Changing a nanobody against an Arm DNA-binding domain

The target is an Arm DNA-binding domain-containing protein from Pseudomonadota.

Target sequence: MLTDKRAKALKPTDKPVFDSKVTGLLLTPIKAGCKWILRFTSPVTRKRRDAGLGTYPEISIAEVRDKALAMRKLIDNGEDPIYQRHRDREVAAVAAAALTFEKAARQVHEELKPGWKNEKHAAQ

Starting nanobody, numbered sequentially like the target: EVQLVESGGGLVQAGESLRLSCAASGSISGIYLMGWYRQPPGKQREGVAAITSGGITVYAESVKGRFAISKANAKNTVYLQMNSLRPEDTAVYYCKVDQSRSSYWGQGTQVTVSS

Here is the predicted structure of the unmutated complex.
């Protein structure tokens, strides 16, 4: 049974404490505090996997339960939440690069026109 | 097909706020990125902000700290909260969604910021 009292009492040598409300959710001691993990069997690879969900008390018991439930829904629908998180980060990186490139191209264009009237190249 | 309906544009004074909305309908399964682009008068279309299906947000440097993108998954709607508006934010704002191999654009909504 996971409570704030139990979580605050965890020592680095203690075993992980599993949550009774969300299947596979656990709190485990680490060298500098406690870490939240969702342990699950991947519906894609059929292997056991651990997904990190942050640290206690930065992420509260209530907050981590909400996060873990969302991941359990993905698992129940046949998706691996680690793959989904990875793909989402890749999409975000591509989007951020596209925004940065467009801005940089315009700045170079404007800076290369001091008193000159011609365009050097089209922006993309 | 995905259909996009934008709303929330208008004429405002510098320093004021507007909130744009873009509601997606149709075959919306598999949308992985939603965002806002803008086209200032006489200039090329530029990216403003985007949000991934998992909620990661990205912003153009010119709008960081002033604009906030968010979404309501139950309504398949993306929002752009635009604060501290400046005359240079004047543009037609377009919603875009990326789905598998296709991208869809809204018709655009005019935002005009007077000095």
């Amino acid at each position: 049974m996971l409570t704030d009292k139990r979580a605050k009492a965890l020592k680095p040598t203690d075993k992980p404490v599993f949550d009774s409300k969300v299947t596979g959710l656990l709190l485990t001691p680490i060298k500098a505090g406690c870490k939240w993990i969702l342990r699950f069997t991947s519906p894609v690879t059929r292997k056991r996997r651990d997904a990190g969900l942050g640290t206690y008390p930065e992420i509260s018991i209530a907050e981590v339960r909400d996060k873990a439930l969302a991941m359990r829904k993905l698992i129940d629908n046949g998706e691996d939440p680690i793959y989904q998180r990875h793909r989402d980060r890749e999409v975000a990186a591509v989007a951020a690069a596209a925004l940065t490139f467009e801005k940089a191209a315009r700045q170079v264009h404007e800076e290369l026109k001091p008193g000159w009237k011609n365009e050097k190249h089209a922006a993309q | 097909e995905v259909q996009l309906v934008e709303s929330g544009g208008g004429l405002v004074q510098a320093g004021e706020s507007l909130r744009l909305s873009c509601a997606a309908s149709g075959s919306i399964s598999g949308i992985y990125l939603m965002g806002w682009y803008r086209q200032p008068p006489g200039k090329q279309r530029e990216g403003v902000a985007a949000i991934t299906s998992g909620g990661i947000t990205v912003y153009a440097e010119s709008v960081k700290g002033r604009f906030a993108i968010s979404k309501a998954n139950a309504k398949n709607t993306v929002y752009l909260q635009m604060n501290s508006l400046r005359p240079e934010d004047t543009a037609v704002y377009y919603c875009k969604v990326d789905q598998s191999r296709s991208s869809y654009w809204g018709q655009g909504t005019q935002v005009t910021v007077s000095s």

Every structure and effect here comes from computer prediction, not measurement.

Suppose we can only afford mutants that improve binding. Does one changing the binder's glycine 30 to alanine, glycine 54 to phenylalanine, isoleucine 56 to threonine and serine 100 to arginine qualify? Gly30 (CDR1) and Ser100 (CDR3) have no steady partners. In CDR2, Gly54's backbone hydrogen-bonds to target Asp88, and Ile56 rests against target Asp88, Arg89 and Ala92. It qualifies: predicted binding goes up, making this the running best. In a shifted pose, Ala30 meets target Leu74 and Asn77, and Phe54 lies across target Met71, Leu74, Gln84, Arg85 and Asp88. Thr56 hydrogen-bonds to target Asp88, and Arg100 forms a salt bridge with target Glu79. Added packing and polar pairing probably help, though no single change can take the credit.

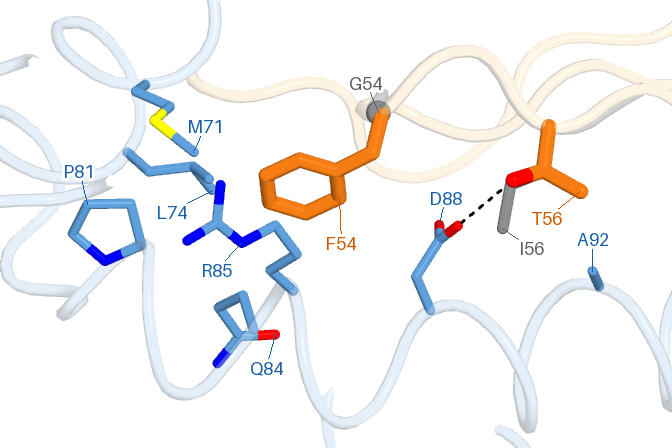
Glycine 54 to phenylalanine and isoleucine 56 to threonine near target Met71, Leu74 and Asp88, with old side chains gray, new ones orange and target residues blue. Dashes in these pictures mark polar contacts in a single prediction; the text goes by what most predictions agree on, which may be fewer bonds.

Does changing glutamine 99 to leucine, at a CDR3 position with no steady contact, favour or disfavour binding? It favours predicted binding and is carried forward. The new leucine only grazes target Trp116, which explains little. The benefit may be indirect, since binder Arg100 gains a hydrogen bond to target Asn77's backbone and binder Ala30 reaches target Lys73.

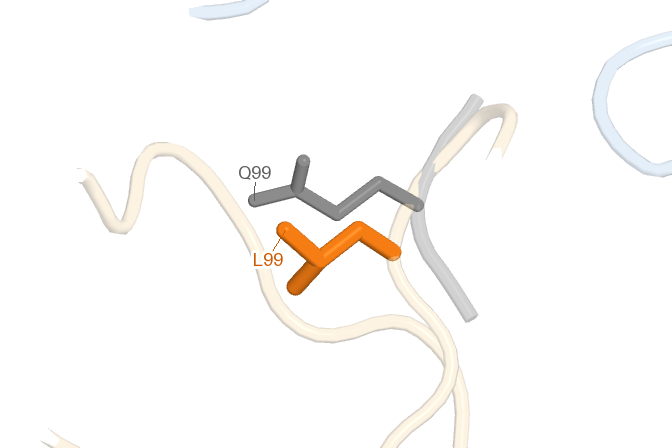
Glutamine 99 to leucine, with no target residue close enough to draw.

The binder's Phe54 now also touches target Pro81. With phenylalanine 54 to tyrosine, would it hold on more firmly? No, less firmly in the prediction, so we keep phenylalanine. Tyrosine retains the packing and adds a hydrogen bond to target Pro81's backbone. The contacts don't explain the loss, though burying a hydroxyl may cost more than that bond repays.

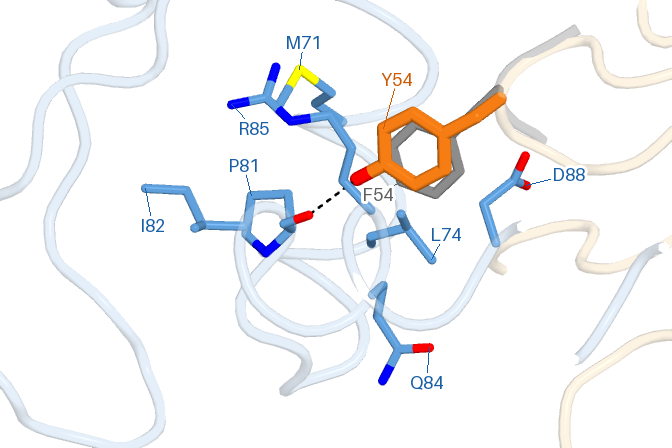
Phenylalanine 54 to tyrosine among target Met71, Leu74, Pro81 and Gln84.

What happens to affinity with tyrosine 32 to aspartate, alanine 50 to glycine, phenylalanine 54 to tyrosine and arginine 100 to asparagine? Tyr32, in CDR1, touches target Leu74 and Trp116 and hydrogen-bonds to target Asn77 and Glu79. Ala50, in CDR2, brushes target Ala95 and Leu99, while Phe54 and Arg100 sit as before. Predicted affinity falls sharply, and no reliable pose emerges. Losing the ring and salt bridge beside target Glu79 may contribute, but the changes cannot be separated.

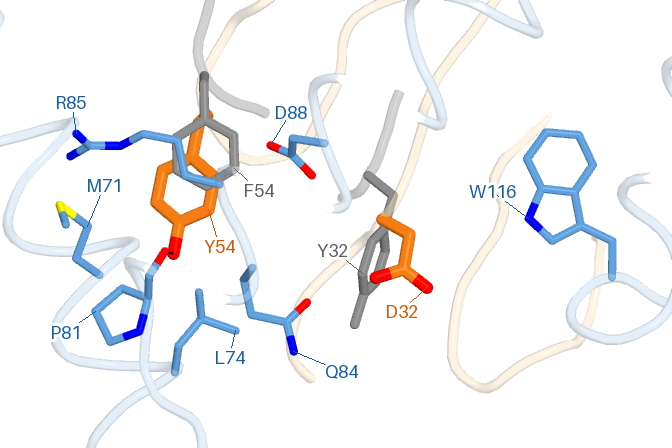
Phenylalanine 54 to tyrosine and tyrosine 32 to aspartate, with target Leu74, Gln84 and Trp116.

Could leucine 33 to phenylalanine, valine 58 to glycine, leucine 99 to tyrosine and arginine 101 to lysine together weaken the interaction? Leu33 (CDR1) touches target Ala95 and Trp116, and Val58 (CDR2) nestles against target Ala92, Ala95, Ala96 and Leu99. The binder's Leu99 and Arg101 skim target Trp116 and Gly115, respectively. Yes, they are predicted to weaken it greatly, leaving the binder without a convincing placement. Stripping away valine's hydrophobic packing is one possible cause.

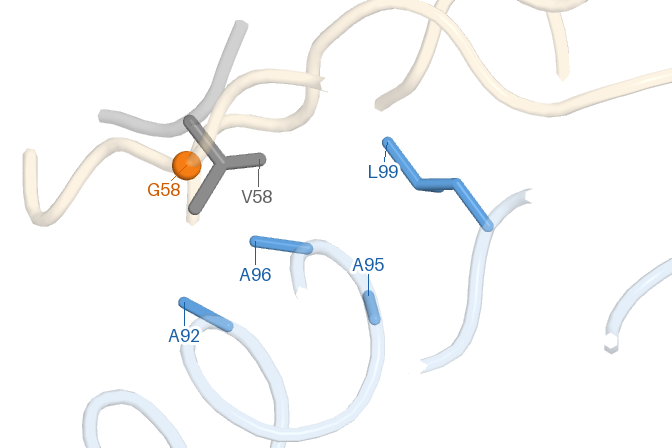
Valine 58 to glycine beside target Ala92, Ala95, Ala96 and Leu99.

Does arginine 100 to asparagine alone earn a place in our budget? Besides its salt bridge to target Glu79, arginine hydrogen-bonds to the backbones of target Asn77 and Trp116. It doesn't; predicted binding goes down. Asparagine merely brushes target Asn77, Pro114 and Gly115, probably lacking the reach and charge to replace those bonds.

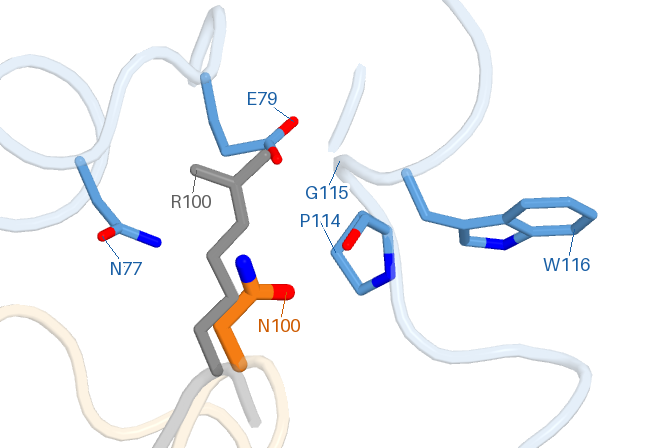
Arginine 100 to asparagine near target Asn77, Glu79 and Trp116.

Is binding favoured by combining alanine 50 to valine, threonine 52 to asparagine, threonine 56 to asparagine and arginine 100 to asparagine? Both CDR2 threonines hydrogen-bond to target Asp88 and touch target Ala92, while Ala50 makes its light contacts and Arg100 its salt bridge. Predicted binding is strongly disfavoured, and the pose becomes uncertain. Disturbing the partners of target Asp88 and Glu79 at once may be too much.

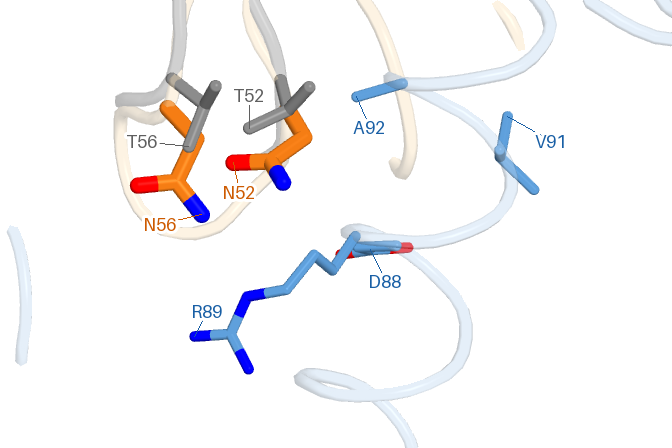
Threonines 52 and 56 to asparagine around target Asp88 and Ala92.

Would valine 58 to tryptophan, on that alanine-rich stretch of target helix, give a firmer hold? No, the modelled hold is far weaker. The pose shifts, and tryptophan touches target Ala92, Ala93 and Ala96 but misses target Ala95 and Leu99. The backbone hydrogen bond between binder framework Gly47 and target Leu99 also disappears, suggesting that the bulky ring pushes the partners apart.

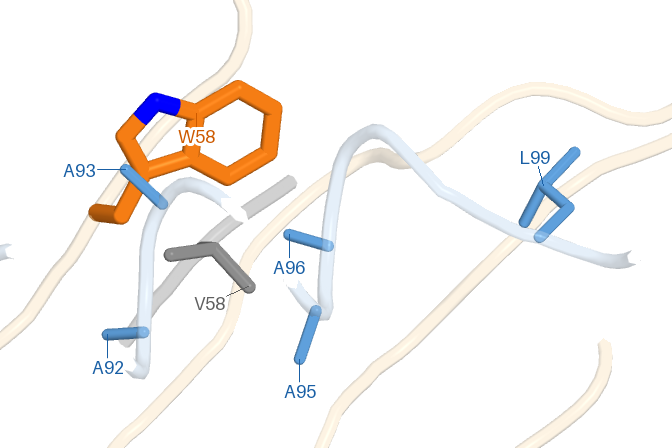
Valine 58 to tryptophan against target Ala92, Ala93 and Ala96.

How does affinity respond to threonine 52 to aspartate, which replaces a hydroxyl bonded to target Asp88? Predicted affinity falls steeply, with no trustworthy pose. Aspartate probably brings an unwelcome negative charge to a site that suits a small hydrogen-bond donor.

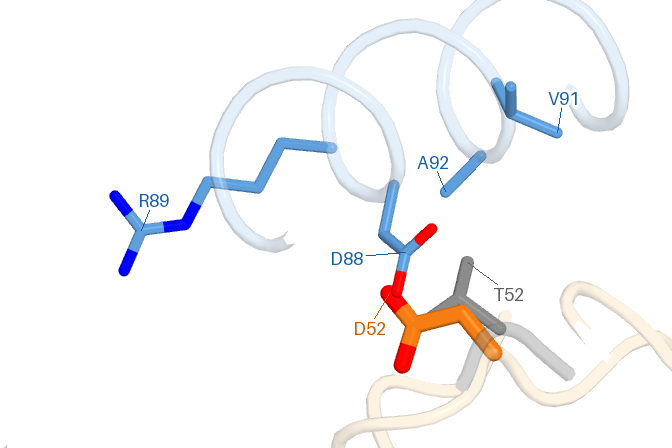
Threonine 52 to aspartate beside target Asp88 and Ala92.

Could arginine 100 to tyrosine, replacing the partner of target Glu79, weaken the interaction? Yes, greatly, by the prediction. The ring settles against target Lys113 and Pro114, which apparently cannot make up for arginine's salt bridge and hydrogen bonds.

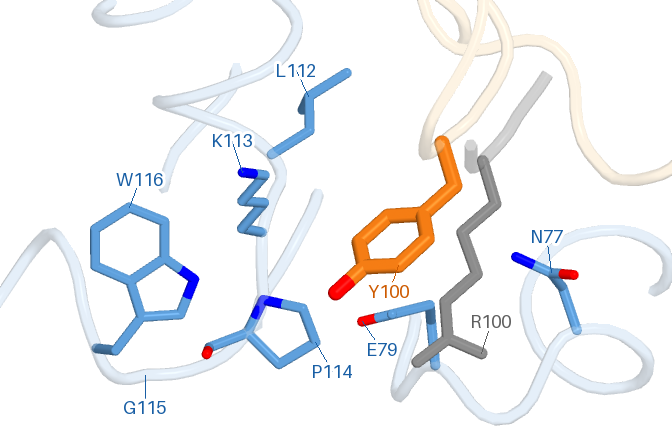
Arginine 100 to tyrosine near target Glu79, Lys113 and Pro114.

Is alanine 30 to glycine worth paying for? It removes a methyl group lying against target Lys73, Leu74 and Asn77. It isn't; predicted binding drops. Glycine hardly reaches target Asn77, the pose shifts, and binder Tyr32 loses its contact with target Leu74 and its hydrogen bonds to target Asn77 and Glu79. The methyl probably helps seat CDR1.

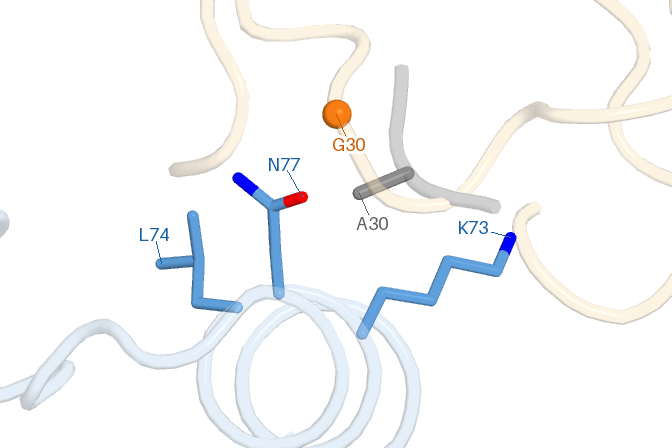
Alanine 30 to glycine beside target Lys73, Leu74 and Asn77.

Does valine 58 to leucine, adding a carbon against the target's alanines and Leu99, favour or disfavour binding? It strongly disfavours predicted binding. Leucine keeps the alanine contacts but loses target Leu99, and binder Gly47's backbone bond goes too, as with tryptophan. There seems to be no room beyond valine.

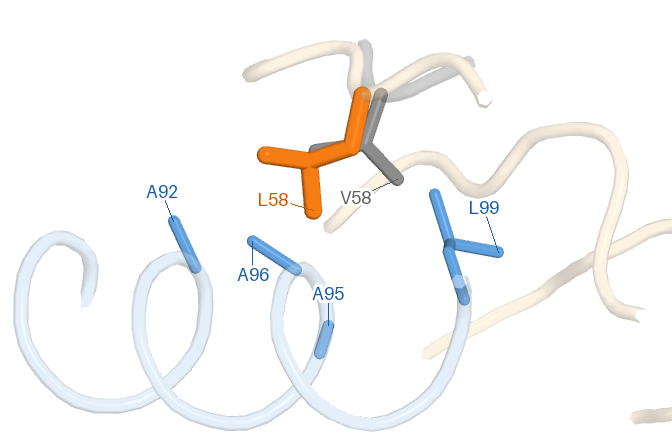
Valine 58 to leucine with target Ala92, Ala95, Ala96 and Leu99.

With arginine 100 to leucine, putting a hydrophobic group by target Asn77 and Glu79, would the binder grip more firmly? No, less firmly in the model. Leucine only grazes those residues, and binder Tyr32 stops packing against target Glu79 as the pose shifts. Again, arginine's charge and hydrogen bonding appear to be missed.

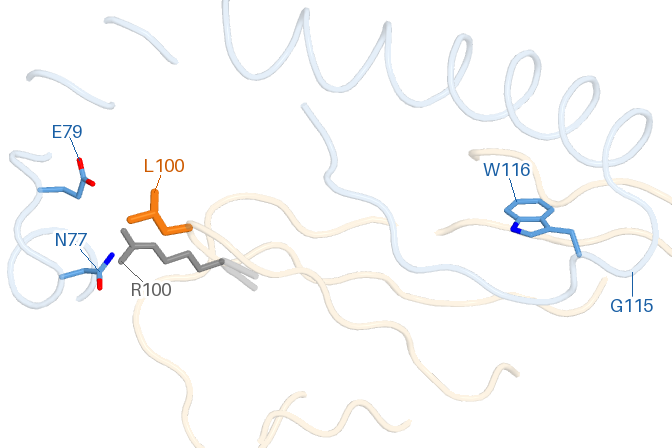
Arginine 100 to leucine near target Asn77 and Glu79.

What does threonine 52 to leucine, beside target Asp88 and Ala92, do to affinity? Predicted affinity falls a long way. Leucine touches target Asp88, Val91 and Ala92 but cannot supply threonine's hydrogen bond, and the shifted pose loses binder Gly47's backbone bond. As with aspartate, a small donor is probably what is lacking.

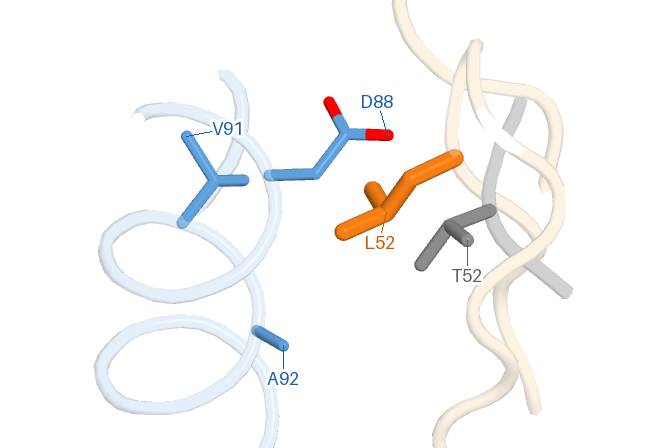
Threonine 52 to leucine among target Asp88, Val91 and Ala92.

Could lysine 96 to leucine, at a CDR3 position without steady target contact, weaken the interaction? Yes, it is predicted to. Leucine finds no steady partner either, so direct contacts offer no explanation, although the pose does shift.

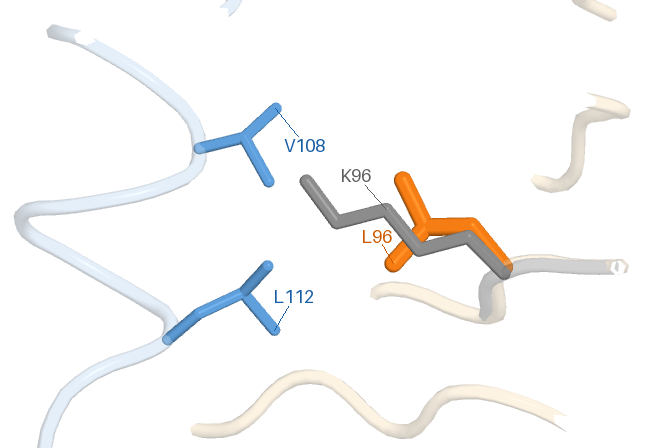
Lysine 96 to leucine, with target Val108 and Leu112.

Should our budget cover alanine 30 to aspartate, tyrosine 32 to isoleucine, phenylalanine 54 to aspartate and arginine 100 to threonine? The first three originals all touch target Leu74, and Arg100 pairs with target Glu79. No; predicted binding plunges, and no dependable pose remains. Trading hydrophobic packing for negative charge, particularly near target Asp88, may be part of the reason.

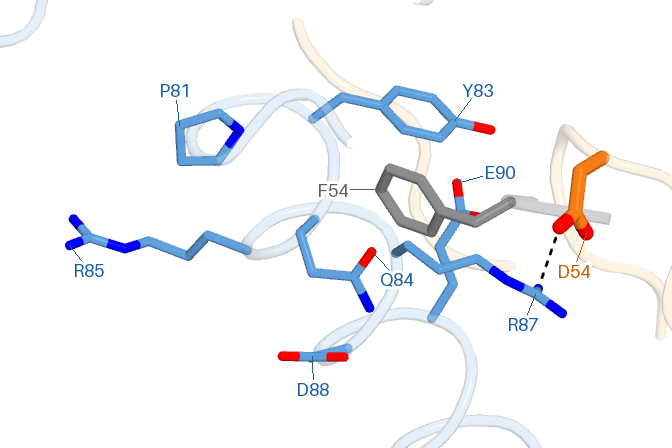
Phenylalanine 54 to aspartate near target Gln84, Arg85 and Asp88.

Do tyrosine 32 to phenylalanine, alanine 50 to aspartate, aspartate 98 to glutamate and leucine 99 to isoleucine together favour binding? Tyr32 bonds to target Asn77 and Glu79, Ala50 skims the target's alanine-rich helix, and CDR3's Asp98 and Leu99 touch target Trp116, the latter lightly. They heavily disfavour predicted binding. In the shifted pose, Phe32 packs without hydrogen bonds, Asp50 meets hydrophobic target Ala95, Glu98 and Ile99 lack steady partners, and binder Gly47's bond is lost. Any of these could contribute.

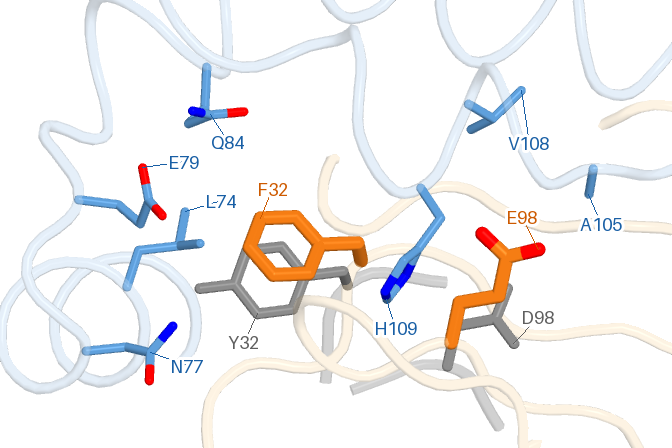
Tyrosine 32 to phenylalanine and aspartate 98 to glutamate, with target Leu74, Asn77, Glu79 and Val108.

Would leucine 33 to valine, shortening a side chain that rests on target Ala95 and Trp116, give a firmer hold? Yes, the predicted hold is firmer, and this becomes the running best. Valine only brushes target Val91 and Ala95, while binder Thr52 gains contact with target Val91. A smaller residue may let the surfaces settle together, but the contacts don't establish that.

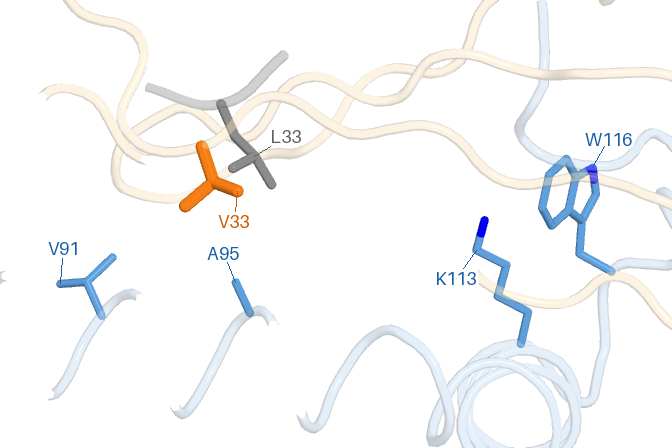
Leucine 33 to valine near target Val91, Ala95 and Trp116.

That mutant is the overall best, predicted to bind far better than the start, with a confidently modelled interface. It carries Ala30, Val33, Phe54, Thr56, Leu99 and Arg100.

Final sequence: EVQLVESGGGLVQAGESLRLSCAASGSISAIYVMGWYRQPPGKQREGVAAITSFGTTVYAESVKGRFAISKANAKNTVYLQMNSLRPEDTAVYYCKVDLRRSSYWGQGTQVTVSS

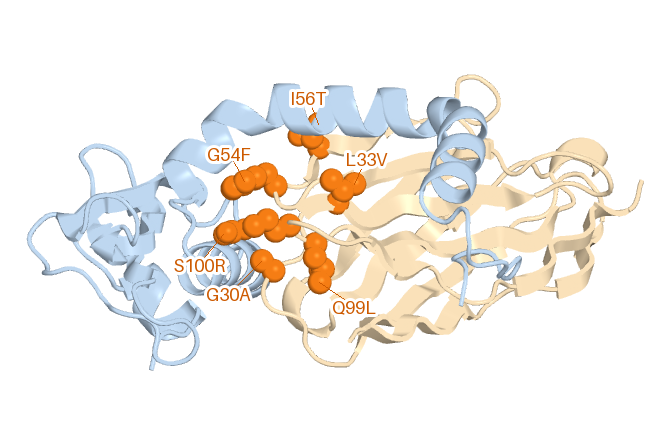
The final complex, with the target pale blue, the binder pale orange and changed side chains as orange spheres.

So what does this target want? The predictions favour alanine at binder position 30 and a plain phenylalanine ring at 54, both packing around target Leu74. They favour a long, positive arginine at 100 for target Glu79, a small hydroxyl-bearing threonine at 52 for target Asp88, and compact valines at 33 and 58 along the alanine-rich helix. Leucine at 99 and lysine at 96 are preferred for less obvious reasons.

Binder Tyr32 bonds to target Asn77 and Glu79, and binder Thr56 to target Asp88, though neither was changed alone. The framework also contributes, untested: binder Tyr37 and Gly47 meet target Leu99, while binder Asn73, Ala74 and Asn76 engage the helix bearing target Asp66 and Lys73.

The predictions argue against extra bulk at binder position 58, acidic or purely hydrophobic replacements at 52, glycine at 30, an added hydroxyl at 54, and giving up the positive charge at 100.